The target is a LytR/AlgR family response regulator protein from Bacteroidales, possibly a single domain of it.

Target sequence: MKWFELLQQPQEEIESIFVKSDYKLIQVELKNILYIEGLKDYIKIYEENSPKPILSLMSMKSIEELLPASRFIRVHRSYIVQKDKIRIIDRGRIVFGKNYIPVSDSYKQIFQDFLNKRS

Starting nanobody, numbered sequentially along the chain: QVQLVESGGGLVQAGGSLRLSCAASRRISDFPSVAWFRQAPGKEREFVAKILFASGSTTYGDSVKGRFTISRDNAEYLVYLQMDSLKPEDTAVYYCAARGVVLVNGFNVKKDYWGQGTQVTVSS

Backbone model:
Amino acid sequence: MKWFELLQQPQEEIESIFVKSDYKLIQVELKNILYIEGLKDYIKIYEENSPKPILSLMSMKSIEELLPASRFIRVHRSYIVQKDKIRIIDRGRIVFGKNYIPVSDSYKQIFQDFLNKRS
Amino acid sequence: QVQLVESGGGLVQAGGSLRLSCAASRRISDFPSVAWFRQAPGKEREFVAKILFASGSTTYGDSVKGRFTISRDNAEYLVYLQMDSLKPEDTAVYYCAARGVVLVNGFNVKKDYWGQGTQVTVSS
């Protein structure tokens, strides 16, 4: 593959991604995402103001490779959260309504670094 | 759009160390990841190391694992490649690339932005 020969184009900030859900491609606007949960063979994408998550057959690593790190942080092997949607942290957990998202030891440093930049 | 410039290359004796820098014209965390690649004369480009910024996860090519370390600065404008225990086989032009994502006809398409490269020469 000729990596040096790819034409550069103006790159705007990505605002949405497509994920495969129930054999369909669904456009997911990044601004609506609260967090992403990994389960065995699929992920659940939880959106603001939506009672049902979007289910997609893909790995946490795969979705992480689509998301800008300026807006998303992985806090657990099973959780990626949108930084700007974090409003409450209670006893080391990120709170989304009635749902508590753990920050595991392996991700504590990157999460602490994120908090330090915001304080 | 982003411009990447590699630096820190040069001539070094086998067993020595060298640190490469990849300077970006915008914050590198605006991208999912940055990777280092290298290409020696007459060979195909080889993956060296990658860092995923959301998790901090790093991945290394088998030929450099244990000897090279990829990292980033706190301001997120620089990515480093620390190269220790250098061998003549590490001689190559080293490139950094930032991976973006664009939407093309309803698909997520990866789009890489490359630096110009920096020469590393390891003498025996």

All structures and binding changes described here came from a model's predictions, not from measurements.

## K50L+F53Y

This CDR2 pair was predicted to destabilize the complex severely, leaving no reliable pose. The binder's Lys50 had formed a salt bridge with target Glu65, while its Phe53 only grazed target Ala69 and Ile110. Leucine cannot replace that charge, a plausible cause, though neither mutation was tested alone. The starting design remained the reference.

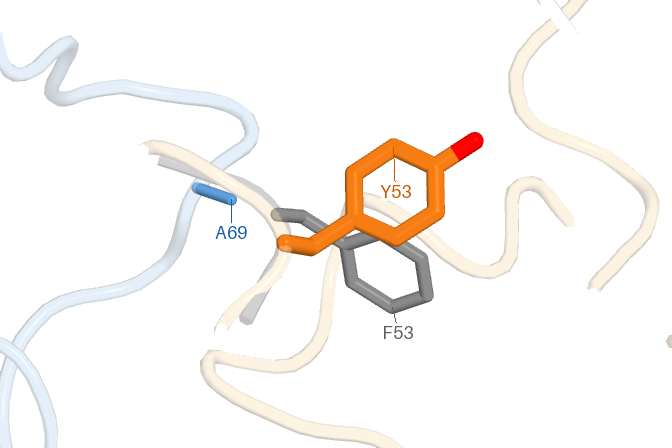
F53Y near target Ala69, with the old side chain gray, the new one orange and target residues blue. Dashes in these pictures mark polar contacts in a single prediction; the text counts only contacts that most of the models share.

## S29Y+A54P+G106F

Computed binding fell sharply, and the variant was dropped. The binder's Ser29 had made backbone hydrogen bonds to target Ala69 and Ser70, and its Ala54 had paired likewise with target Arg74 while resting against Glu64. Gly106 in CDR3 had little contact. Proline lacks an amide hydrogen and restricts the backbone, so it may have disrupted the Arg74 pairing, but the model settled on no pose to inspect.

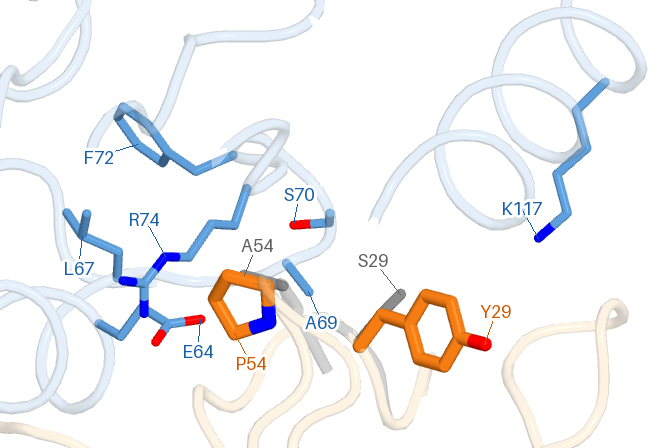
A54P and S29Y, with target Glu64, Ala69, Ser70 and Arg74.

## G106L

Computed binding was essentially unchanged. Glycine in this CDR3 position had brushed target Phe18 and Leu25, whereas leucine packed against Phe18. There was apparently room for a hydrophobic side chain, but the reference kept glycine.

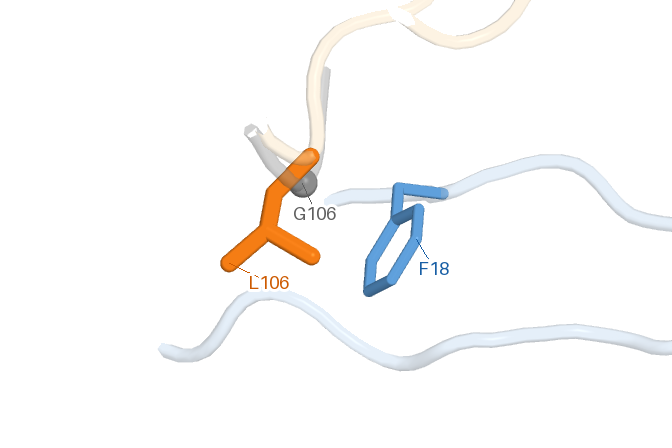
G106L beside target Phe18.

## N108Y

This variant was predicted to bind far worse and was discarded. Asn108 in CDR3 had lain against target Ile17 and hydrogen bonded to the backbone of Phe18. A small amide suits an exposed strand backbone; tyrosine was probably too large to take its place, and no convincing complex emerged.

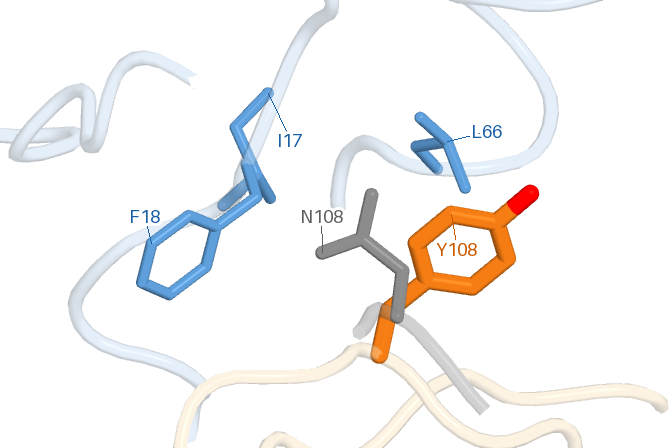
N108Y with target Ile17, Phe18 and Leu66.

## L103V

Shortening this CDR3 side chain was predicted to stabilize the complex, and the variant became the reference. Both leucine and valine packed against target Phe18, so the contacts did not explain the gain. The smaller, beta-branched valine may have fitted the ring more comfortably.

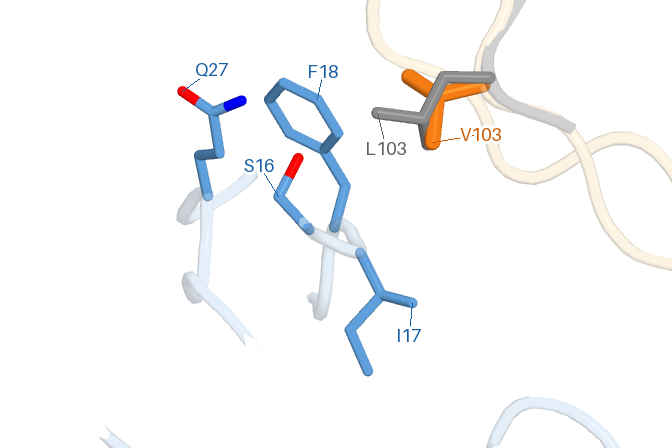
L103V with target Ser16, Ile17 and Phe18.

## R26K+S29F+S55I

Computed binding dropped steeply, no dependable pose remained, and the reference stood. In CDR1, Arg26 had only skimmed target Glu13, and Ser29 had held the backbone of target Ala69 and Ser70. Ser55 in CDR2 had hydrogen bonded to target Glu64 and leaned on Arg74. Isoleucine may have crowded that charged spot, though any of the three mutations could have contributed.

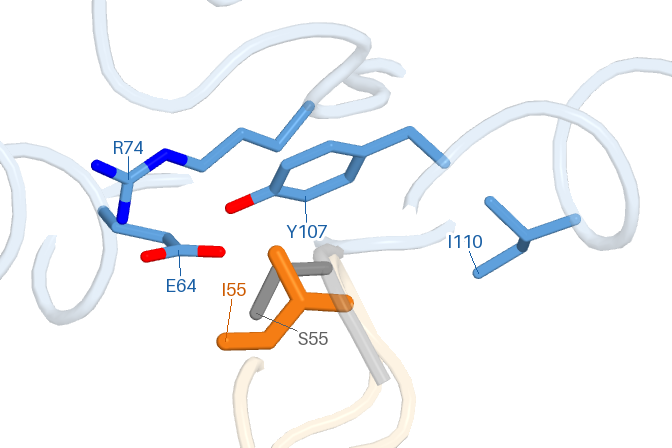
S55I with target Glu64, Arg74, Tyr107 and Ile110.

## S29Y+G106F+F107G

This variant was predicted to bind better, and all three mutations were carried forward. The binder's Tyr29 preserved the backbone bonds to target Ala69 and Ser70 and now packed against both residues. In CDR3, the new Phe106 met target Phe18, while Gly107 gave up the old phenylalanine's contact with target Leu25.

Credit could not be divided among them. Their success together did cast suspicion on A54P in the earlier variant containing S29Y and G106F, although positions 103 and 107 also differed.

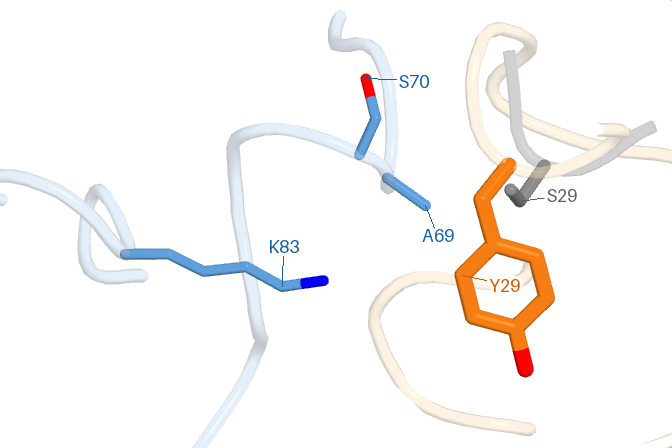
S29Y with target Ala69, Ser70 and Lys83.

## S55G

Computed binding held steady, and serine stayed. Glycine in this CDR2 position kept the backbone hydrogen bond to target Glu64 but lost the side-chain bond and the packing against target Arg74. The hydroxyl therefore seemed dispensable, suggesting that any harm from isoleucine had come from its bulk.

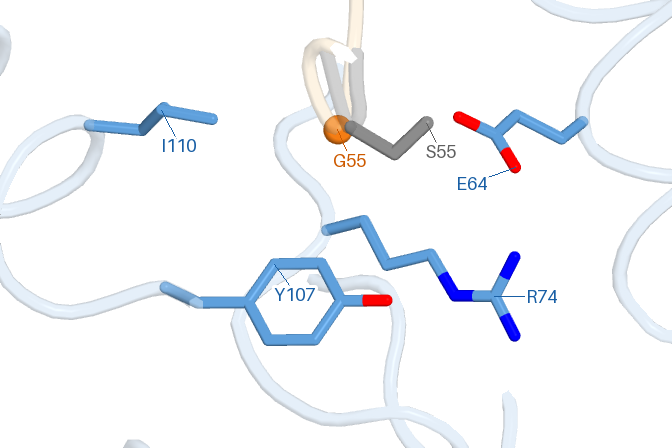
S55G with target Glu64, Arg74, Tyr107 and Ile110.

## F53L

Computed binding went up, making this the new reference. The binder's Phe53 had by now come to rest against target Ala69, which leucine only grazed. However, neighboring Ala54 gained contact with Ala69, and framework Glu76 formed a salt bridge with target Lys83. Removing the ring may have let CDR2 and the nearby framework settle closer.

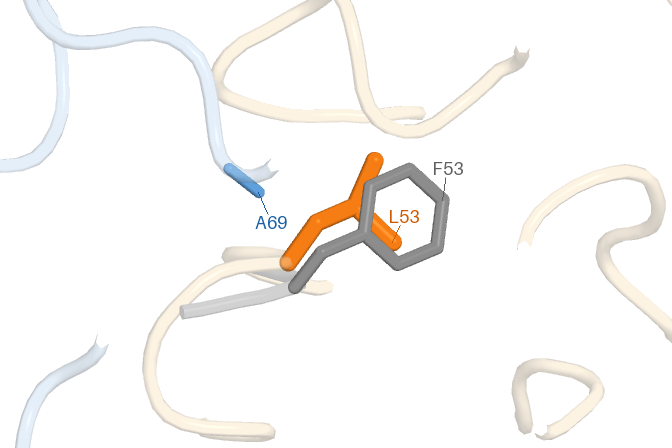
F53L beside target Ala69.

## R27Q

The mutation was predicted to leave binding about the same and was not kept. Arginine and glutamine in this CDR1 position both made only marginal contact with target Ser70, so the positive charge appeared to contribute little.

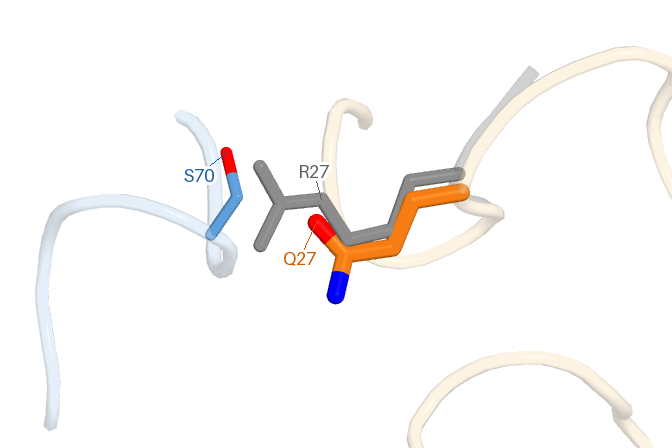
R27Q near target Ser70.

## R27Y+P32W+F106W

These three aromatic replacements were predicted to destabilize the complex greatly and were set aside. The binder's Arg27 had been peripheral, and its Phe106 had lain on target Phe18. Pro32 in CDR1, however, had nestled against target Glu65, Leu66 and Leu67. Tryptophan in that snug site was the likeliest culprit, though without a trustworthy pose or single mutants this remained an inference.

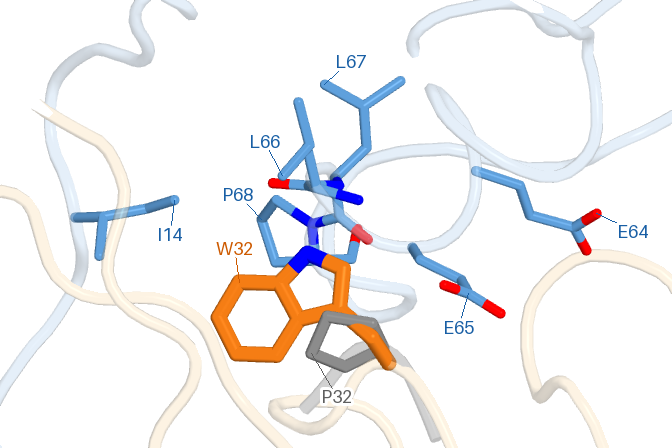
P32W with target Ile14, Glu65, Leu66 and Leu67.

## R26G

Computed binding hardly moved, so the reference retained arginine. Arg26 in CDR1 had hydrogen bonded to the backbone of target Gln11, which glycine merely brushed. That bond, made to a possibly flexible loop, seemed to be worth little.

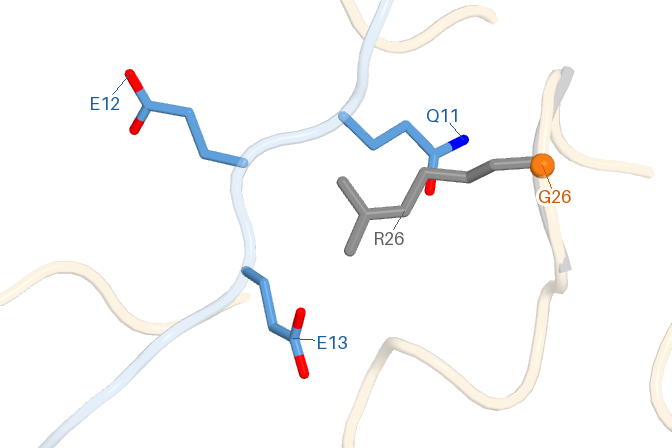
R26G with target Gln11, Glu12 and Glu13.

## N108W

Tryptophan here was predicted to bind much worse and was rejected. The binder's Asn108 had been tucked among target Ile17, Phe18 and Leu66, still bonded to the Phe18 backbone. As with tyrosine, the model could not place the binder with confidence. Despite its hydrophobic neighbors, the position apparently needed a compact polar group.

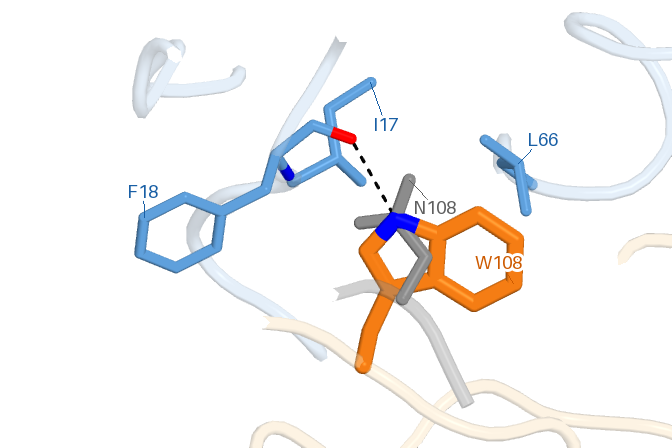
N108W with target Ile17, Phe18 and Leu66.

## L53A

Computed binding went down substantially, and leucine stayed. Both residues only grazed target Ala69, but contacts disappeared elsewhere: binder Tyr29 with target Ser70, binder Ala54 with target Ala69, and the salt bridge from binder Glu76 to target Lys83. Position 53 thus seemed to support the surrounding loops, with alanine too small for the job and phenylalanine somewhat too large.

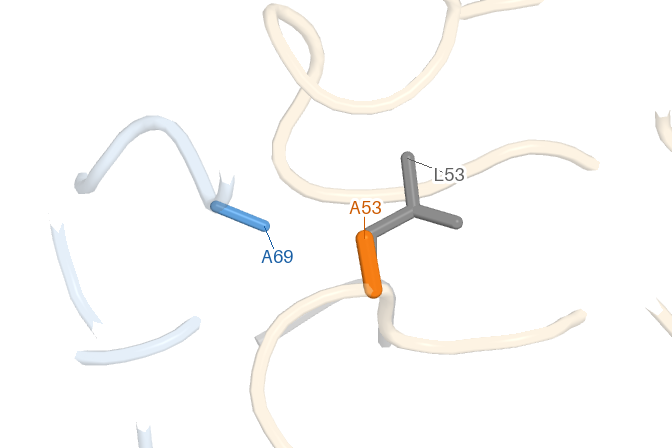
L53A beside target Ala69.

## G100T+N105G

This CDR3 pair was predicted to stabilize the complex and was adopted. Neither original residue had touched the target consistently; Thr100 now skimmed target Glu12 and Ile14, and Gly105 skimmed Phe18. Target Ile14 exchanged binder Val101 for Pro32 as a packing partner, while binder Asn108 lost contact with target Leu66. Such modest shifts suggested a change in loop shape, attributable to neither mutation alone.

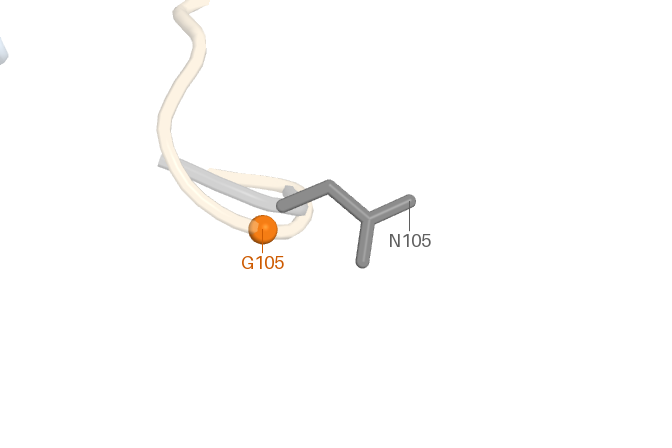
N105G, with no target residue close enough to be drawn.

## Y113D

This variant was predicted to bind worse and was not retained. Tyr113 in CDR3 had hydrogen bonded to target Glu12, whereas aspartate, shorter and carrying the same charge as that glutamate, made no lasting contact. The framework also loosened: Arg72, Asn74 and Glu76 lost contacts with target Ile110, Asp113 and Lys83, respectively, hinting that the whole binder had shifted.

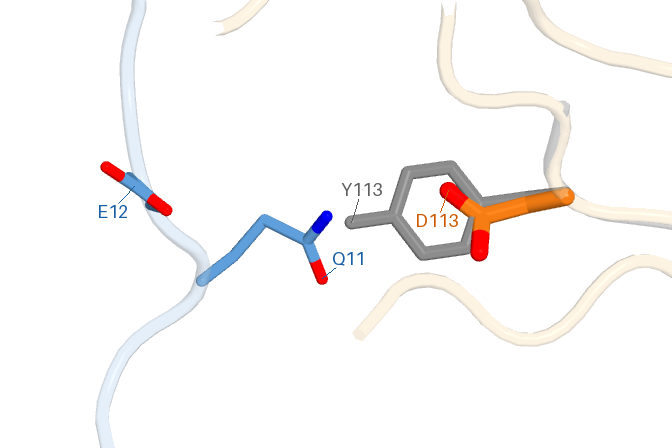
Y113D with target Gln11 and Glu12.

## The resulting design

The best design carried S29Y+F53L+G100T+L103V+N105G+G106F+F107G. It was predicted to bind far better than the starting nanobody, with a confidently modelled interface.

Final sequence: QVQLVESGGGLVQAGGSLRLSCAASRRIYDFPSVAWFRQAPGKEREFVAKILLASGSTTYGDSVKGRFTISRDNAEYLVYLQMDSLKPEDTAVYYCAARTVVVVGFGNVKKDYWGQGTQVTVSS

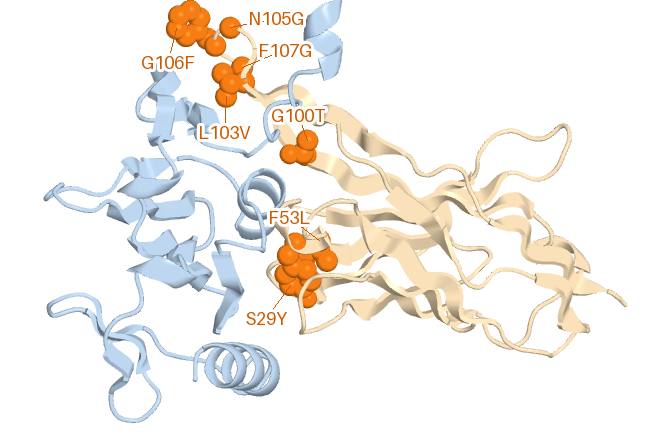
The final complex, with the target pale blue, the binder pale orange and side chains that differ from the start as orange spheres.

The predictions favored a binder that combined backbone hydrogen bonds with closely fitted side chains. Around target Phe18, that meant a compact amide at binder position 108 and valine at 103, with room for leucine or phenylalanine at 106. Binder Tyr29 and Ala54 paired with the target backbone at Ala69, Ser70 and Arg74, apparently supported by a medium-sized leucine at 53. Binder Pro32 fitted against the target's Glu65 to Leu67 stretch, and serine or glycine served at 55.

The favored design also complemented the target's charges: binder Lys50 met Glu65, binder Glu76 met Lys83 and Lys117, and binder Lys111 and Tyr113 met Glu12. The arginines at binder positions 26 and 27 appeared to matter little.

The predictions argued against large aromatics at binder position 108, alanine at 53 and aspartate at 113. With less certainty, because they were tested only in combinations, they also disfavored leucine at 50, proline at 54, isoleucine at 55 and tryptophan at 32.